Designing a minibinder for ribonuclease VapC

The starting design is a 78-residue helical minibinder that rests mainly through its third helix against ribonuclease VapC from Actinomycetes.

Target: MPEAVLDNSAYARIRTTPAVRDAVLEYVGSPLHTLRSVLVQRMEIGVSARDVAEYDAGMSVLAGMPVLPQTDAVVAVAHEMQRALVQRGTHRGPKVVDVVIAATALVHDAEVLHYDADYDLIADAEPRLRTRWVVPRGSVA

Starting binder: MKIFESSEEFSKEVDKTLLDFVKWYKENYGDELGDLLKPYLEFLKEKKLDFNLQNFYFYVLIEYGDAFEEFKKEKEKQ

The predicted pose of the binder on its target:
Amino acid sequence: MPEAVLDNSAYARIRTTPAVRDAVLEYVGSPLHTLRSVLVQRMEIGVSARDVAEYDAGMSVLAGMPVLPQTDAVVAVAHEMQRALVQRGTHRGPKVVDVVIAATALVHDAEVLHYDADYDLIADAEPRLRTRWVVPRGSVA
Amino acid sequence: MKIFESSEEFSKEVDKTLLDFVKWYKENYGDELGDLLKPYLEFLKEKKLDFNLQNFYFYVLIEYGDAFEEFKKEKEKQ
Repeated sequence: MPEAVLDNSAYARIRTTPAVRDAVLEYVGSPLHTLRSVLVQRMEIGVSARDVAEYDAGMSVLAGMPVLPQTDAVVAVAHEMQRALVQRGTHRGPKVVDVVIAATALVHDAEVLHYDADYDLIADAEPRLRTRWVVPRGSVA
Repeated sequence: MKIFESSEEFSKEVDKTLLDFVKWYKENYGDELGDLLKPYLEFLKEKKLDFNLQNFYFYVLIEYGDAFEEFKKEKEKQ
């Protein structure tokens, strides 16, 4: 599993939660594993900044995660995922941005590294999506 | 900030930036460079990881992000 998108649910815990920090560093400790980014995931990280200094620091971290392009295929897969969620009646659980992140990851053969149960709902609707809890669910706040 | 579209682009540009940062950190913080490097080397040993450029980059940004931003601002004024 060579590439992952680091969802904000995991990213946001790096500073406050040593287990998450260590898990992320271990993931990229193998030269075969790389972190990638997605436009809306970058923007979620950016909007959480309290000032320009924090924003710029976040963008420096994201510079280490080369962007996965949002192609026409991503648009199509995102709508297919949303439709599948509607068919299951779970579509109001995941945020729209989670679906876009998942679709981008699937199209580019990356997994989603996260701490958000909504990715389990998306994976249930689209079993080809690979997702990974950055640390076991419930092991941290 | 530059947005990279591939890991190859990142690697080509980041090698020099990290080397320059380490040199800058030694010049500005002297003996405190050991405080930066020793915990990282211990982490690699404990986890049985080889050195990895992306991993070191994230370590620097996570643990020494304020210093890294200071370094970048000084480079922009050249």

The binder's Phe58 sits among the target's Val28, Leu35, Val61, Gly64 and Met65. Near the binder's N-terminus, Phe4 forms a backbone hydrogen bond with the target's Val67. All structures and outcomes here are computed predictions, with no laboratory measurement behind them. Each mutant is compared with the parent sequence, the best design up to that point.

1. What happens with arginine in place of the binder's Leu49 and serine in place of Asn55? Predicted binding is weaker. In the parent, both residues touch the target's Gly29, and Asn55 hydrogen-bonds to the backbone of target Leu25. The mutant cannot be placed reliably, so its contacts are unknown, and neither mutation can be singled out.

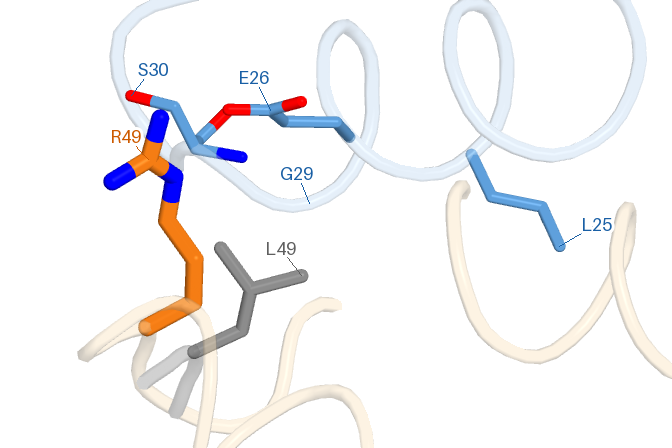
Arginine in place of Leu49 near target Leu25, Glu26, Gly29 and Ser30, with the old side chain gray, the new one orange and target residues blue. Only one of the repeated predictions is pictured each time, with dashes for its possible hydrogen bonds; the text goes by what most predictions agree on, which may be fewer bonds.

2. How does asparagine fare in place of Ser6, in the binder's N-terminal loop? It is predicted to impair binding. Either residue only grazes the target's Pro66, which explains little, though the binder's Phe10 loses contact with target Ala63.

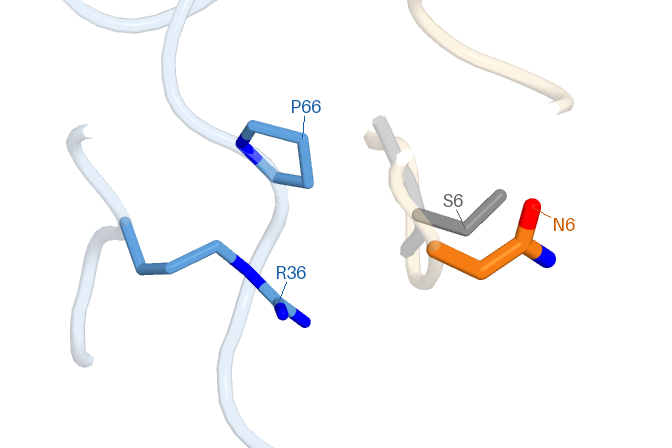
Asparagine in place of Ser6, with target Arg36 and Pro66.

3. What about tyrosine in place of Gln54, on the third helix? This mutant is predicted to bind better and becomes the parent sequence. Like glutamine, tyrosine lies against the target's Thr34 and hydrogen-bonds to the Gly64 backbone, but it also reaches Val28 and the Leu35 backbone. A ring with a polar tip seems to suit this mix of nonpolar surface and exposed backbone.

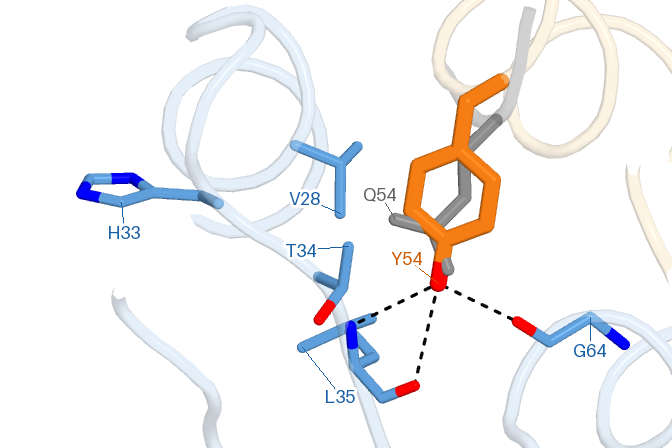
Tyrosine in place of Gln54, with target Val28, Thr34, Leu35 and Gly64.

4. Does phenylalanine in place of Tyr59, on the same helix, make a difference? Predicted binding is much weaker. Both rings rest on the target's Leu25, but the binder's Asn52 and Asn55 lose contacts with target Gly29, and Phe58 with target Val28. The missing hydroxyl may help position this region, although the direct contact does not show how.

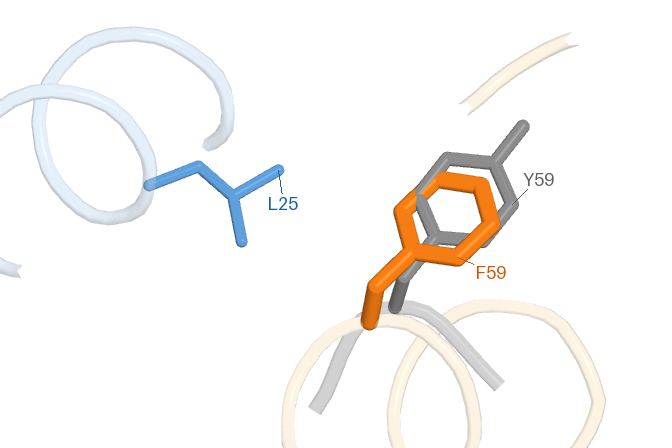
Phenylalanine in place of Tyr59, beside target Leu25.

5. And aspartate in place of Tyr54? The mutation is expected to reduce affinity sharply. Tyrosine's packing and backbone hydrogen bonds vanish, and aspartate makes no lasting contact with the target. It is probably too short to span the site, and its charge is a poor match for the target's Val28.

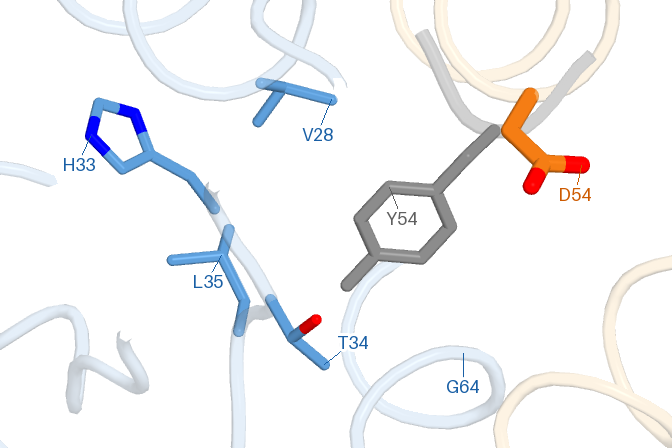
Aspartate in place of Tyr54, with target Val28, Thr34, Leu35 and Gly64.

6. What does arginine do in place of Asn55? It is predicted to boost binding and is carried forward. Arginine keeps asparagine's hydrogen bond to the target's Leu25 backbone and adds bonds to the Val28 backbone and Ser30, while lying along Leu25 and Val28 instead of Gly29. Its reach may help, though these contacts alone do not establish the cause.

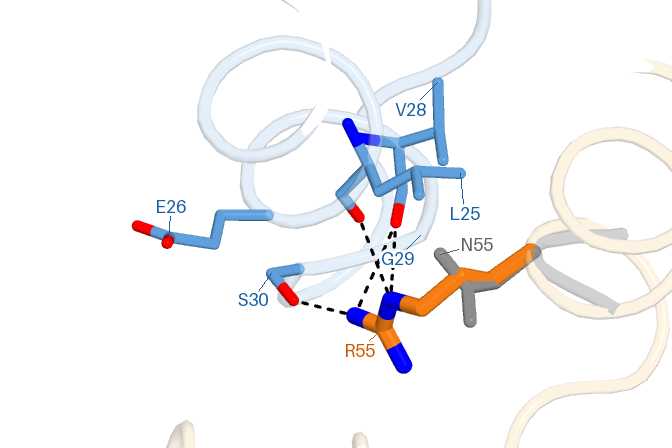
Arginine in place of Asn55, with target Leu25, Val28, Gly29 and Ser30.

7. What follows from methionine in place of Phe4 together with tryptophan in place of Glu63? The mutant is predicted to bind far worse. In the N-terminal loop, methionine keeps none of phenylalanine's hold on the target's Ala63, Pro66 and Val67. On the third helix, tryptophan leans on the target's Arg21 but cannot form glutamate's salt bridge. Either loss could contribute.

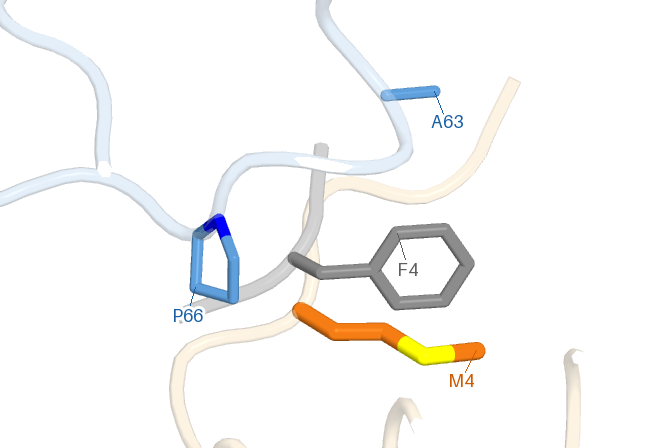
Methionine in place of Phe4, with target Ala63 and Pro66.

8. How about methionine in place of Glu63, on its own? This is predicted to diminish binding. The salt bridge to the target's Arg21 gives way to a glancing contact, and the binder's Lys47 loses a salt bridge to target Asp22. As with tryptophan, a neutral side chain seems a poor substitute for an acid facing arginine.

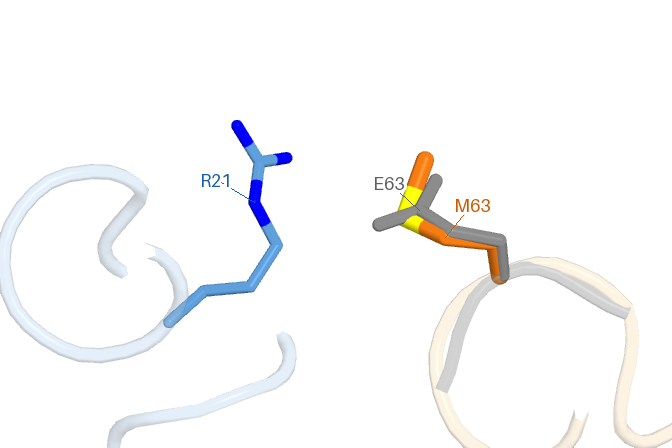
Methionine in place of Glu63, opposite target Arg21.

9. What if lysine goes in place of Glu5 and threonine in place of Leu61? Predicted binding is stronger, and both mutations join the parent sequence. Lysine keeps the loop's backbone hydrogen bond to the target's Arg36, while threonine, on the third helix, touches target Ser60 and Val61 as leucine does. The binder's Ile62 shifts from target Arg21 to Val61, perhaps because its smaller neighbor leaves room, but the credit cannot be divided between the mutations.

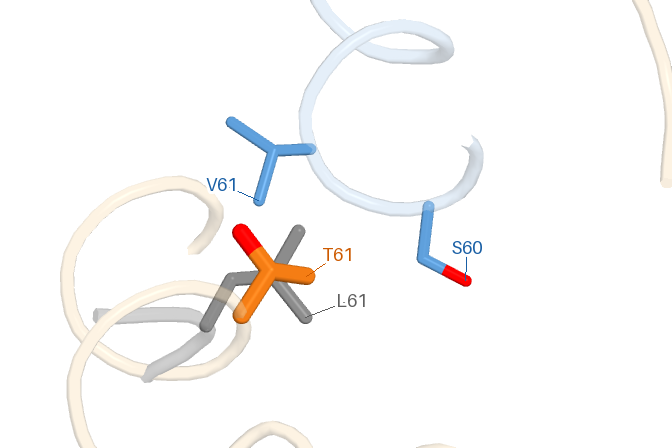
Threonine in place of Leu61, with target Ser60 and Val61.

10. Where does phenylalanine in place of Lys2, plus glutamate in place of Tyr54, lead? The pair is predicted to impair binding. Position 2 only brushes the target either way. Glutamate retains contact with the target's Val28, Thr34 and Leu35 and adds a hydrogen bond to Thr34, but loses the one to Gly64. That fits a preference for tyrosine, though the second mutation clouds the comparison.

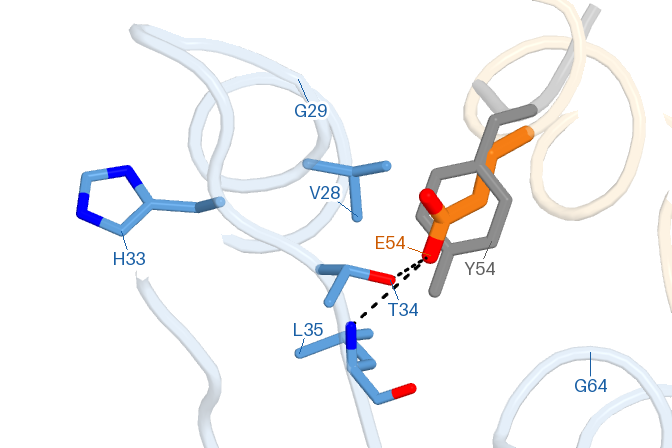
Glutamate in place of Tyr54, with target Val28, Thr34, Leu35 and Gly64.

11. What comes of serine in place of Arg55? Predicted binding is about the same, and the parent keeps arginine. Serine gives up arginine's hydrogen bonds and touches only the target's Val28, while the binder's Phe43, Leu49 and Tyr57 gain contacts. These may compensate, and arginine's bonds appear dispensable in this background.

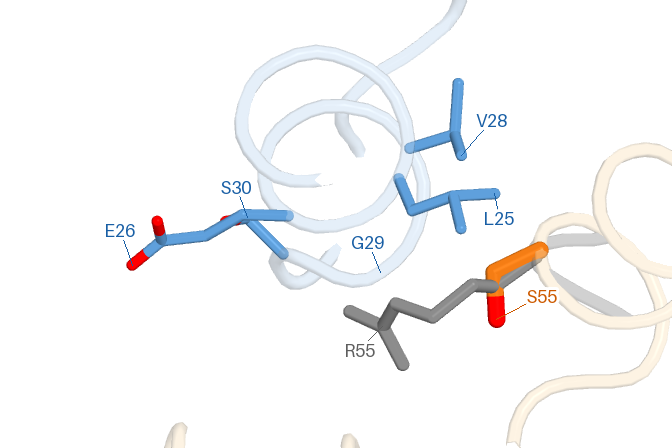
Serine in place of Arg55, with target Leu25, Val28 and Ser30.

12. How does the binder respond to proline in place of Ser6 and leucine in place of Lys47? It is predicted to bind much worse, and its position becomes uncertain. Leucine cannot make the salt bridge from the second helix to the target's Glu26, and proline may constrain the loop where serine skims target Arg36 and Pro66. Both explanations are tentative.

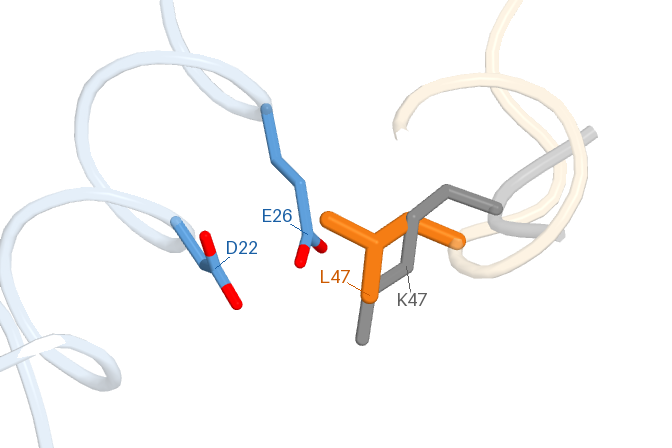
Leucine in place of Lys47, laid onto the parent's pose near target Asp22 and Glu26.

13. What is the effect of lysine in place of Phe43, on the second helix? It is expected to reduce affinity. Phenylalanine rests on the target's Asp22 and Leu25, whereas lysine forms a salt bridge with Asp22 and leaves Leu25. Covering that hydrophobic side chain seems worth more than the new charge pair.

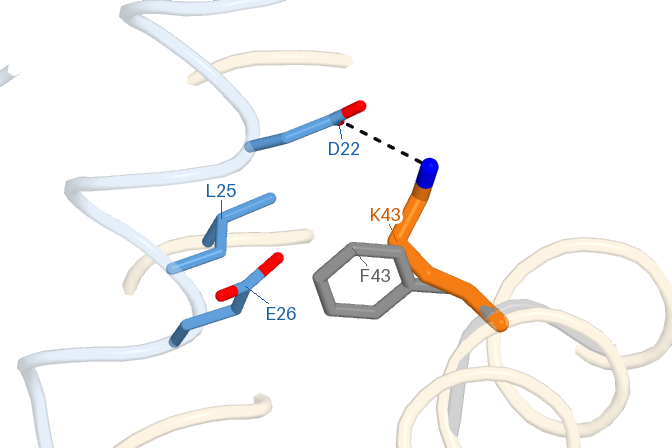
Lysine in place of Phe43, with target Asp22, Leu25 and Glu26.

14. What about leucine in place of Lys5? Predicted binding is weaker. The backbone hydrogen bond to the target's Arg36 disappears, leaving a faint touch on Pro66. Since glutamate and lysine both support that bond, a long polar side chain may help the loop sit suitably.

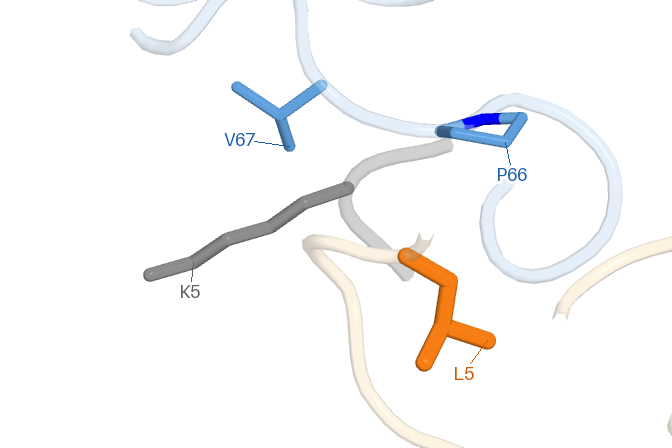
Leucine in place of Lys5, with target Pro66 and Val67.

15. And proline in place of Lys5, with leucine in place of Ser6? This mutant is predicted to bind worse. Leucine settles against the target's Thr34 and Pro66, but the bond to Arg36 is lost. The binder's Met1 also leaves target Met59, and Phe4 leaves target Ala63 and Pro66, suggesting that the pair displaces the loop.

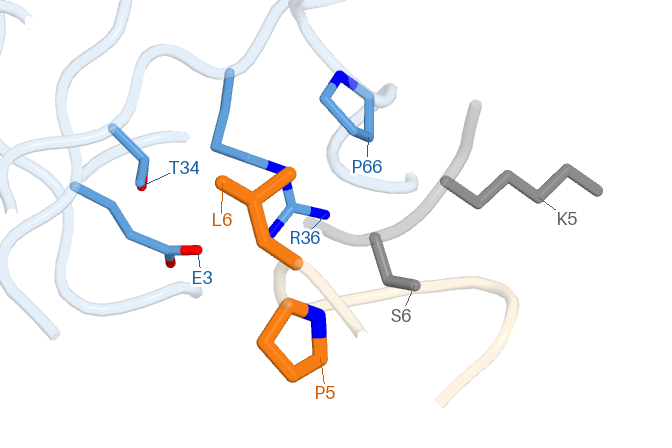
Proline in place of Lys5 and leucine in place of Ser6, with the old binder laid onto the new pose near target Glu3, Thr34, Arg36 and Pro66.

16. How does valine do in place of Tyr59? It is predicted to diminish binding. Valine still meets the target's Leu25, but the binder's Arg55 loses its bond to target Ser30, and Phe58 loses contact with target Leu35. As with phenylalanine, the losses fall on neighbors, suggesting that tyrosine supports their placement.

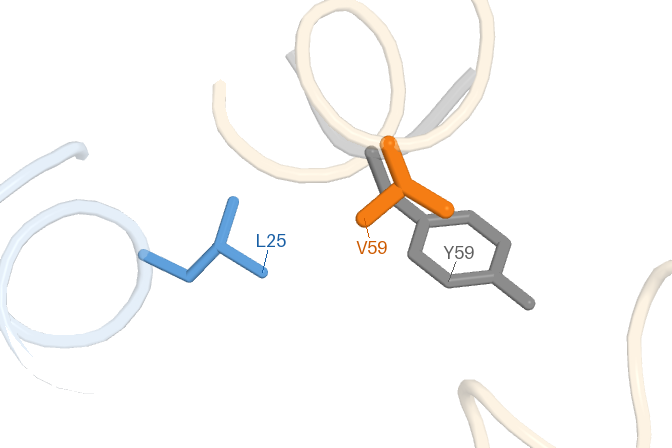
Valine in place of Tyr59, beside target Leu25.

The best design comes from mutant 9 and carries Lys5, Tyr54, Arg55 and Thr61. It is predicted to bind far better than the starting design, with a confidently modelled interface.

Final binder: MKIFKSSEEFSKEVDKTLLDFVKWYKENYGDELGDLLKPYLEFLKEKKLDFNLYRFYFYVTIEYGDAFEEFKKEKEKQ

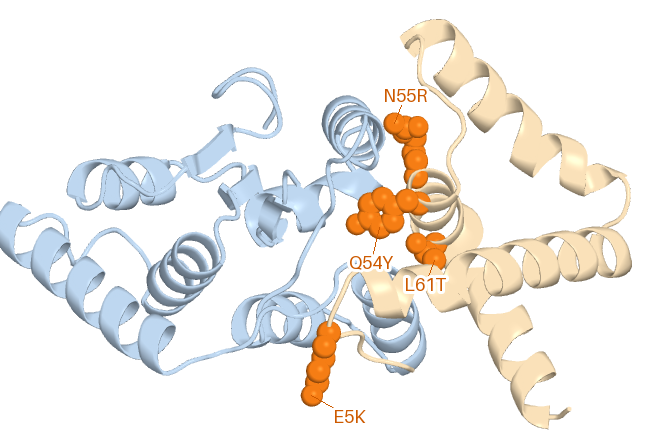
The final complex, with the target pale blue, the binder pale orange and side chains that differ from the start as orange spheres.

Against this target, the predictions favor an aromatic center on the binder's third helix. Phe58, never varied, fills the hydrophobic patch, while Tyr54 combines packing with hydrogen bonds to the target's backbone. Tyr59 and Phe43 cover the target's Leu25. Position 55 accepts arginine or, in the final background, serine, and threonine at 61 is favored in combination with Lys5.

At the edges, the predictions favor an acid at binder position 63 facing the target's Arg21, and an N-terminal loop that keeps its backbone bonds to target Val67 and Arg36. Phe4 and Lys47 look worth keeping, though each is changed only in a double mutant. The predictions argue against acids at binder position 54, phenylalanine or valine at 59, lysine at 43, neutral replacements at 63, leucine at 5 and asparagine at 6, and they suggest caution with proline in that loop.